User: The target is a Thoeris protein ThsB TIR-like domain-containing protein, with this sequence: MITKKRAFISFDIDHDEYVKKMLVGQAKFPDSPFEFKDNSVKEHLTGDWKEKVRRRMDNVDIVIVLCGTQTHTASGVAAELTIAKGKGKPYFLLTAYPDKSCTKPKSASTSDKAYKWTWDNLKKLIDGAR

The starting design is a 78-residue minibinder: SEKRLKELVDIAIELLDLAVAGLTDPKAKKKLFELMDKYQDEVKEMIKIREEFKKHPTNNPQKKLIYQVIDFIFKNFN

Here is the predicted structure of the unmutated complex.
């Protein structure tokens, strides 16, 4: 029996919400290697949102970072990746657009590769392949 | 158009949610077919996209997702 990994999706809410929606949709297929709780809607920055992120990361197995064209300017994504690194959470970066020049969050190291968004890559990356 | 593809993807995700639930829940299966009837013009467009994708696969993520959803429905439902 294949157990789906619980995923946290970090994305640039101002520019990449649609591609995040598509990734969420892809996860709904029965043979998807991952699942997630929808936490992107109706969350407002009231109080300490970073503490909310830390708690959610305690309840997930892996972090997926969607890299759009302006992700290098998304301070929220940079902070979420920093939190994931500090907790030792497995993560990978995924390019959101196959025909555009995508960027990484500022907190990504030079060794953090952004992988192509394909079904085959998602399955391998969720299983820990790098 | 890109705008139209985004609209179709939104409907496709709704259909997928019901299709997955409908594998085991007859009420969800009934809702799936009701929704497909409500959006029958959009479903026809999605079926056309699926047929074109089968002949000429592309890297377009919207078309690929639409293909996968319609293919899943055809495989598991009639």
């Amino acid at each position: 029996m294949i157990t789906k990994k619980r995923a946290f999706i970090s994305f640039d809410i101002d520019h990449d919400e649609y591609v995040k929606k598509m990734l969420v949709g892809q996860a709904k297929f029965p043979d998807s290697p991952f699942e997630f709780k929808d936490n992107s809607v109706k969350e407002h920055l009231t109080g300490d949102w970073k503490e909310k992120v830390r708690r959610r990361m305690d309840n997930v197995d892996i972090v997926i970072v969607l890299c759009g064209t302006q992700t290098h300017t998304a301070s929220g994504v940079a902070a979420e990746l920093t939190i994931a690194k500090g907790k030792g959470k497995p993560y990978f970066l995924l390019t959101a657009y196959p025909d555009k020049s995508c960027t990484k969050p500022k907190s990504a190291s030079t060794s953090d590769k952004a992988y192509k968004w394909t079904w085959d890559n998602l399955k391998k990356l969720i299983d820990g392949a790098r | 158009s890109e705008k139209r593809l985004k609209e179709l993807v939104d409907i496709a995700i709704e259909l997928l949610d019901l299709a997955v639930a409908g594998l085991t829940d007859p009420k969800a299966k009934k809702k799936l077919f009701e929704l497909m009837d409500k959006y029958q013009d959009e479903v026809k467009e999605m079926i056309k996209i699926r047929e074109e994708f089968k002949k000429h696969p592309t890297n377009n993520p919207q078309k690929k997702l639409i293909y996968q959803v319609i293919d899943f429905i055809f495989k598991n439902f009639n």

Where do they meet?

Model: Binder helices 1 and 4 lie against the target's helical Y18, K21, M22, G25 and K28 and its loop residues F29 and P30. Binder V9, I13, L16, L65 and F72 supply much of the nonpolar packing, while D10 and D17 form salt bridges with target K21 and K28. All structures and binding effects here are computed; no binder has been made or tested.

User: Is binding impaired by R50Y?

Model: No, it's predicted to be preserved. Position 50 sits on binder helix 3, where neither arginine nor tyrosine keeps in contact with the target. The starting design remains the running best.

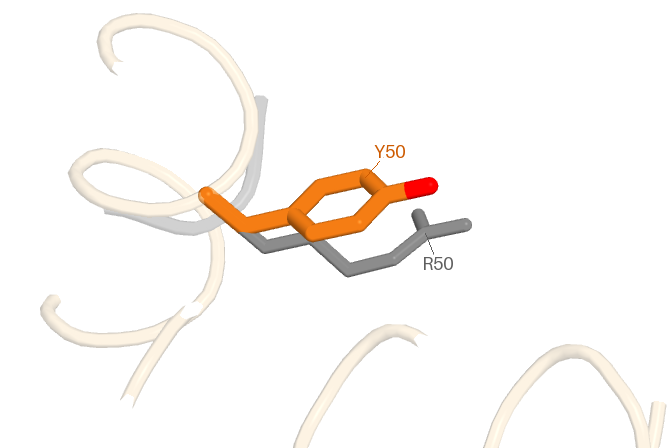
R50Y, with the old side chain gray and the new one orange; target residues, blue when shown, are too distant to draw. The close-ups each come from a single predicted structure, whose polar contacts are dashed; the text counts only contacts that most of the models share.

User: Would the D17E variant be a stronger or a weaker candidate for binding?

Model: Neither; it is modelled as about equivalent. On helix 1, the longer glutamate only grazes target K28, losing aspartate's salt bridge. Other contacts come and go, perhaps balancing out: binder V69 gains target F29, for instance, while binder P61 leaves target M22. The swap isn't kept.

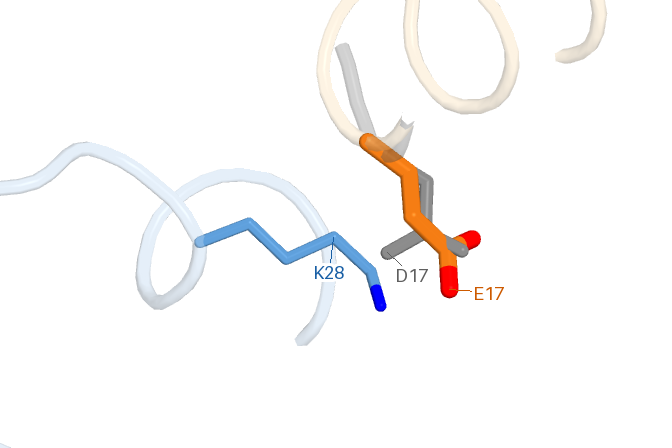
D17E beside target K28.

User: Does N60F/Q62A compromise recognition of the target?

Model: No, predicted recognition improves, and this becomes the running best. In the binder loop, N60 has no lasting contact, whereas phenylalanine rests against target P98 and D99. On helix 4, alanine keeps glutamine's contact with target M22 but gives up Y18. Binder P61 also gains target W117. An aromatic ring suits proline's nonpolar face, which may explain the gain, though neither swap is seen alone.

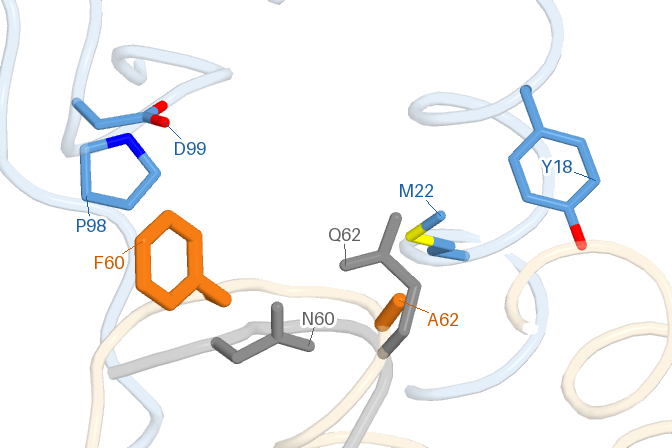
N60F/Q62A with target Y18, M22, P98 and D99.

User: What is the expected binding outcome of V20R/P61A?

Model: Probably diminished binding, so the pair is dropped. In the running best, V20 on helix 1 brushes target K28 and P30, and P61 on helix 4 sits against target P98 and W117. The variant cannot be placed reliably. Arginine near a lysine might be repelled, or the proline's packing might be missed.

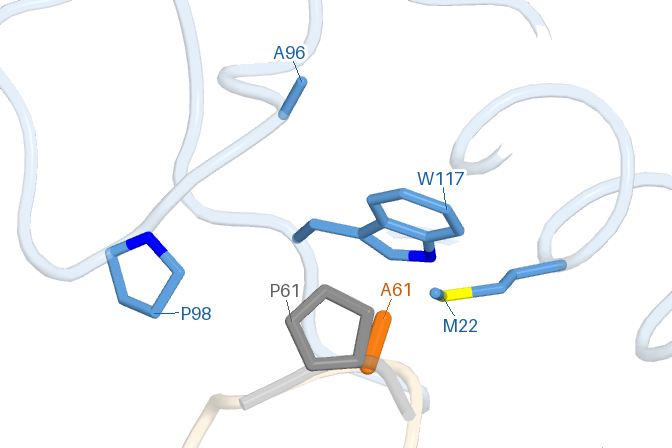
P61A with target M22, A96, P98 and W117.

User: Does binding suffer with F72Y/N76H?

Model: Yes, it's predicted to be impaired. Both lie on helix 4, where F72 covers target F29 and P30 and N76 has no consistent partner. The variant's binding geometry is uncertain. Tyrosine's hydroxyl may suit that nonpolar patch poorly, but the histidine could also matter. Neither is kept.

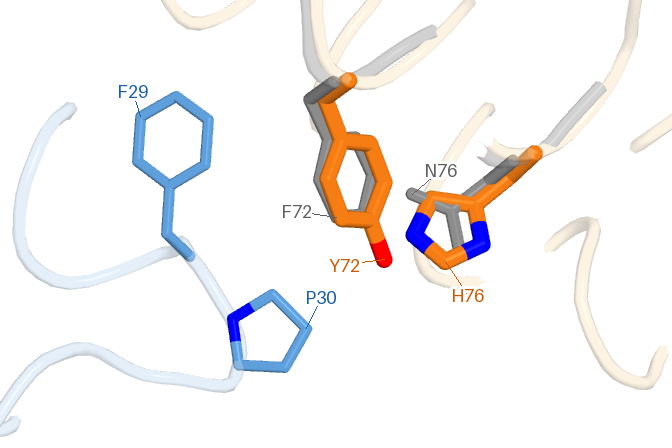
F72Y/N76H with target F29 and P30.

User: Would L16N make a stronger or a weaker candidate?

Model: Much weaker, by prediction, so leucine stays. From helix 1 it nestles against target K28 and F29, and with asparagine no dependable arrangement emerges. A small polar amide is probably a poor partner for the phenyl ring and the lysine's hydrocarbon stem.

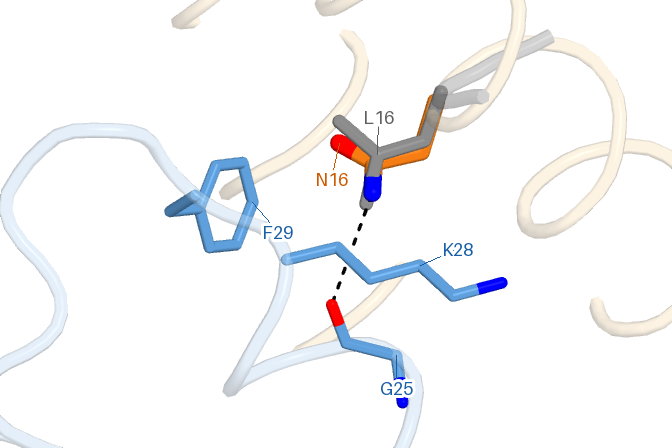
L16N with target G25, K28 and F29.

User: Is recognition compromised by D37K?

Model: No, it is predicted to improve, and D37K joins the running best. Neither residue at this helix 2 position holds a contact with the target, so the contacts don't explain the gain. Reversing the charge might act through the binder's own fold or longer-range electrostatics.

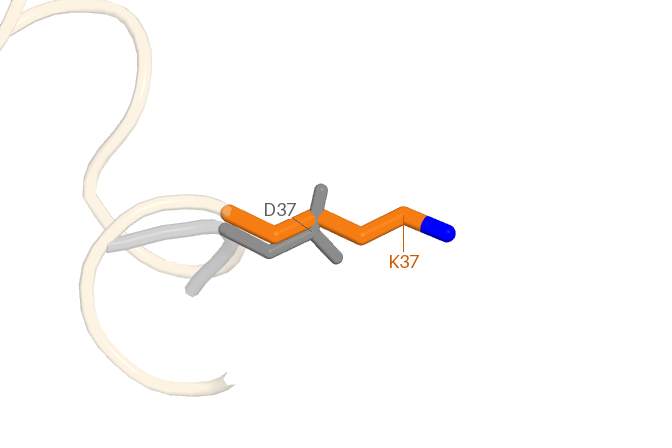
D37K, with no target residue near enough to draw.

User: What should be expected of V9W/L65Y?

Model: Greatly diminished binding is expected, and the running best stands. V9 on helix 1 touches target Y18, while L65 on helix 4 fits against target M22, G25 and F29. The variant has no trustworthy placement. Both replacements are bulkier, so crowding by either is plausible.

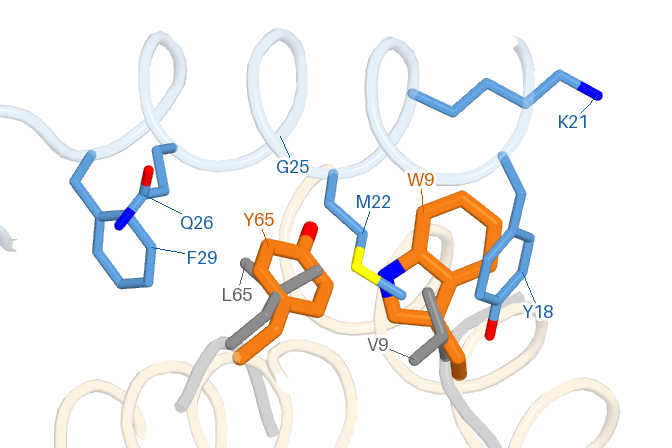
V9W/L65Y with target Y18, K21, M22, G25, Q26 and F29.

User: Is binding impaired by K6V/P61F?

Model: Yes, severely, in the prediction. On helix 1, valine still touches target Y18 but lacks the hydrogen bond seen with K6. On helix 4, phenylalanine retains proline's contacts with target P98 and W117 but loses M22. Binder Q68 also loses its hydrogen bond to target Q26. Either swap might shift how the helices sit, and neither carries forward.

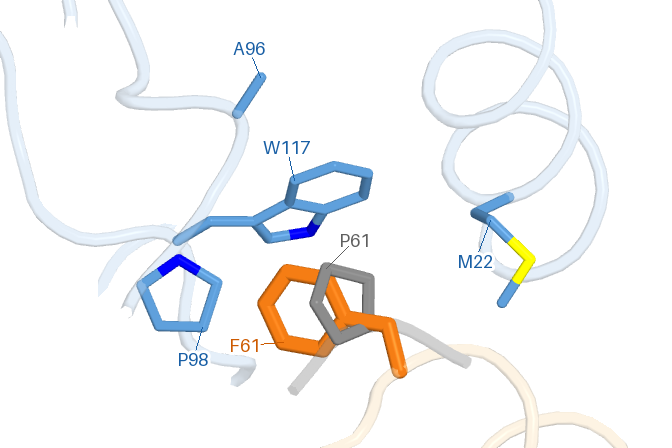
P61F with target M22, A96, P98 and W117.

User: Would the K64E variant be a stronger or a weaker candidate?

Model: Far stronger, as modelled, making it the running best. Lysine on helix 4 only skims target Q26 and W119. Glutamate settles against target T118 and W119 and hydrogen-bonds to the W119 backbone. A carboxylate can accept a bond from a backbone NH, which lysine's ammonium cannot, and that may anchor the helix. Binder E2 also gains a salt bridge with target K100, and binder Q68 and V69 reach target W119 and F29, respectively.

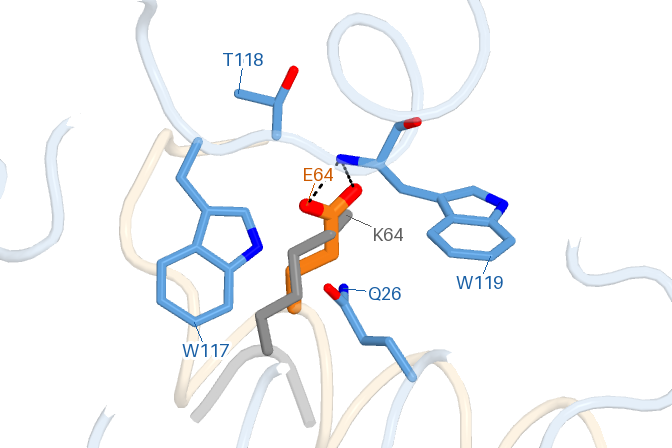
K64E with target Q26, W117, T118 and W119.

User: Does F60A/E64I compromise recognition?

Model: Yes, predicted recognition falls sharply, so both swaps are discarded. Alanine in the loop scarcely reaches target P98, where phenylalanine covers P98 and D99. Isoleucine trades glutamate's packing and backbone hydrogen bond for faint contact with target Q26 and W117. The salt bridge to target K100 disappears too. Losses at both positions could contribute.

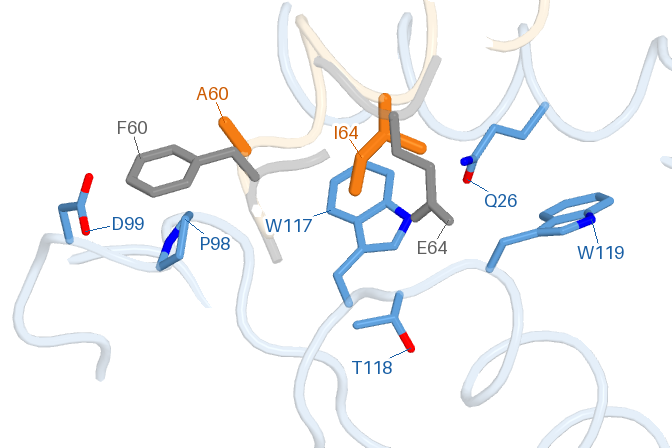
F60A/E64I with target Q26, P98, D99, W117, T118 and W119.

User: What is the expected outcome of D17E/E64I?

Model: Binding is expected to be much diminished, leaving the running best unchanged. Here binder E17 preserves the packing and salt bridge with target K28, while binder I64 again loses target T118 and W119. Since D17E alone makes little difference in the starting design, the likelier cause is isoleucine, whose side chain cannot hydrogen-bond.

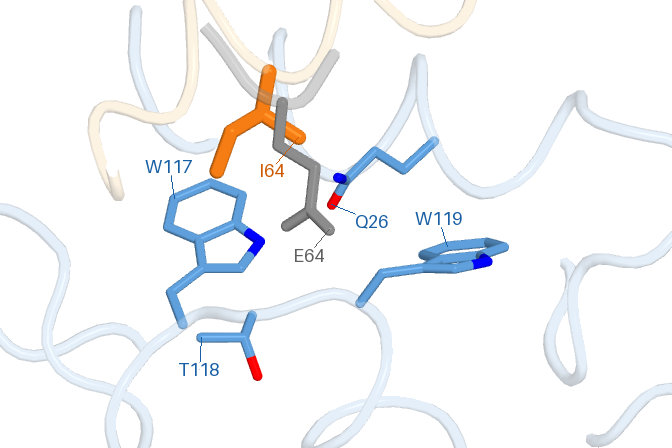
E64I with target Q26, W117, T118 and W119.

User: Does N59D impair binding?

Model: No, computed binding is preserved. This binder loop residue exchanges packing against target P98 for a salt bridge with target K116. Charged groups must shed water to pair, which may be why the trade comes out about even. N59 stays.

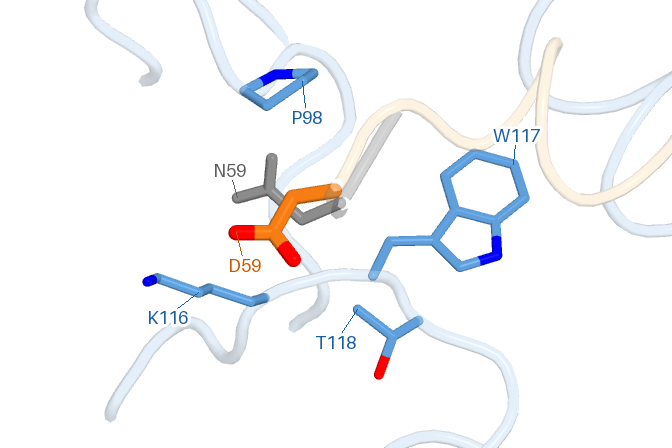
N59D with target P98, K116, W117 and T118.

User: Is K6R a stronger or a weaker candidate?

Model: Neither; the prediction is about the same. Arginine on helix 1 reproduces both the packing and the backbone hydrogen bond with target Y18. Either long, positive side chain seems to serve, and the running best keeps lysine.

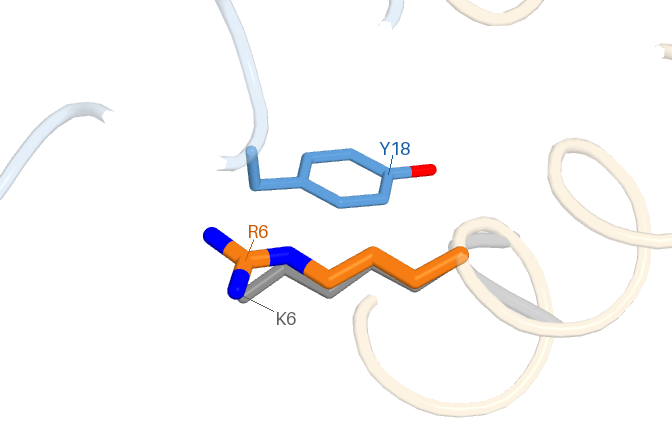
K6R beside target Y18.

User: Does L5E compromise recognition of the target?

Model: No, modelled recognition is essentially unaffected. Leucine and glutamate alike make only glancing contact with target Y18, suggesting that this helix 1 position is peripheral enough to accept a charge. The swap isn't adopted.

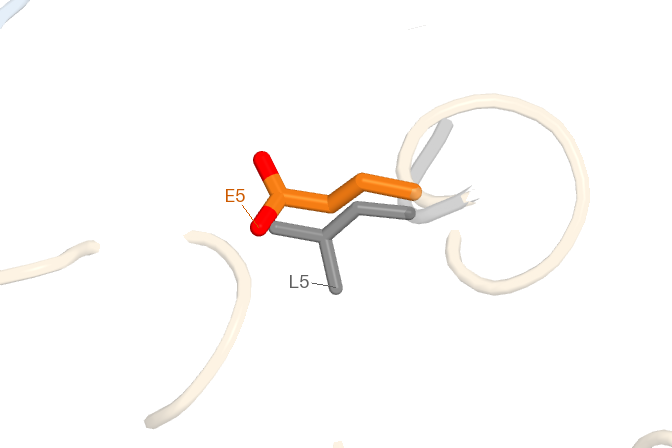
L5E, with no target residue close enough to show.

User: What is the expected binding outcome of V9W alone?

Model: A large predicted loss, so valine stays. In the running best it fits against target Y18 and M22. Tryptophan instead meets target K21 and M22, and binder I13, a turn along helix 1, loses its contact with that lysine. The large ring probably disrupts a fit suited to a compact side chain.

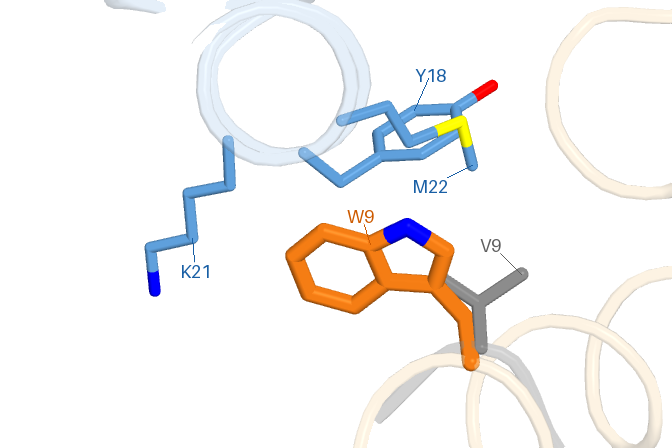
V9W with target Y18, K21 and M22.

User: Is binding impaired by F60Y?

Model: No, it's expected to hold steady. Both rings reach from the binder loop to target P98 and D99, so the aromatic surface appears to be what counts, with the hydroxyl adding little. F60 is retained.

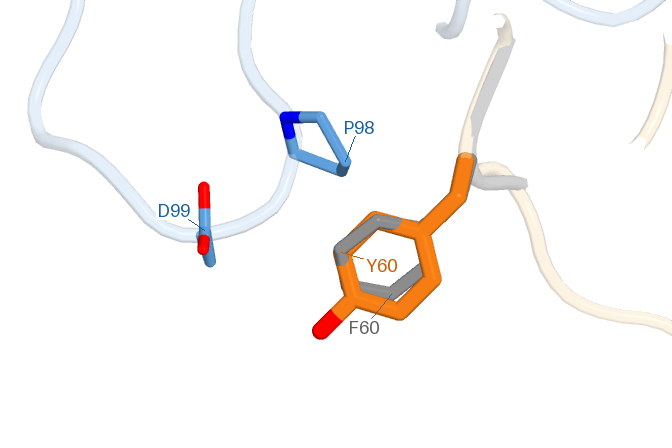
F60Y with target P98 and D99.

User: Would the L16W variant be stronger or weaker?

Model: Far weaker, the prediction suggests, and it is set aside. Leucine's fit against target K28 and F29 gives way to a complex with no well-defined arrangement. Polar asparagine and bulky tryptophan both fare badly at this helix 1 position, so it probably needs moderate size as well as nonpolar character.

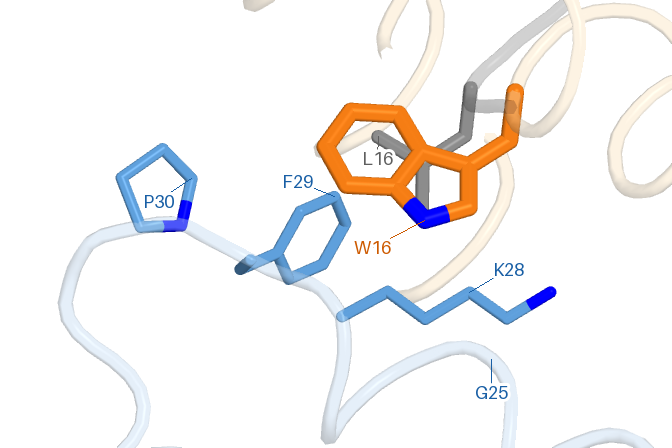
L16W with target G25, K28, F29 and P30.

User: Which design is best overall?

Model: The D37K/N60F/Q62A/K64E variant, which has a confidently modelled interface and is predicted to bind far better than the start: SEKRLKELVDIAIELLDLAVAGLTDPKAKKKLFELMKKYQDEVKEMIKIREEFKKHPTNFPAKELIYQVIDFIFKNFN

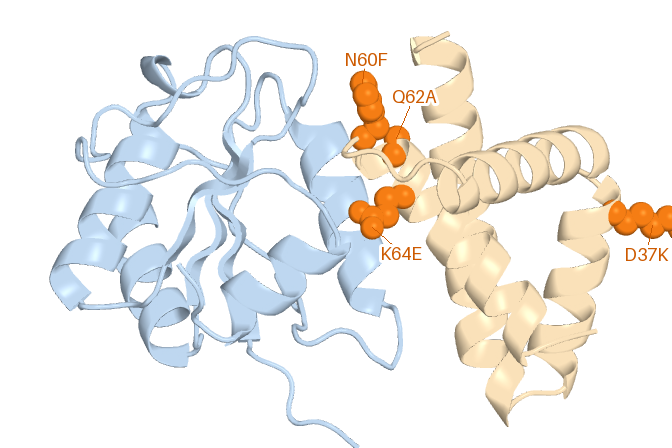
The whole final complex, with the target pale blue, the binder pale orange and side chains that differ from the start as orange spheres.

User: What does this target want from a binder?

Model: The predictions favor modestly sized nonpolar side chains on helix 1: binder V9 against target Y18 and M22, and binder L16 against target K28 and F29. From helix 4, L65, V69 and F72 gather around target F29. The binder's acidic E2, D10 and D17 pair with target K100, K21 and K28, though no variant shows those bridges to be essential.

They also favor reaching the target's loops. The clearest case is glutamate at binder position 64, bonding to the backbone of target W119. Phenylalanine or tyrosine at binder position 60 and proline at 61 suit the surface around target P98, although the evidence for their benefit comes from paired swaps. Away from the interface, lysine is preferred to aspartate at binder position 37, for unclear reasons.

In the binder, the predictions argue against tryptophan at 9 or 16, asparagine at 16 and probably isoleucine at 64. Replacing P61, L65 or F72 calls for caution, though each is changed only alongside another swap.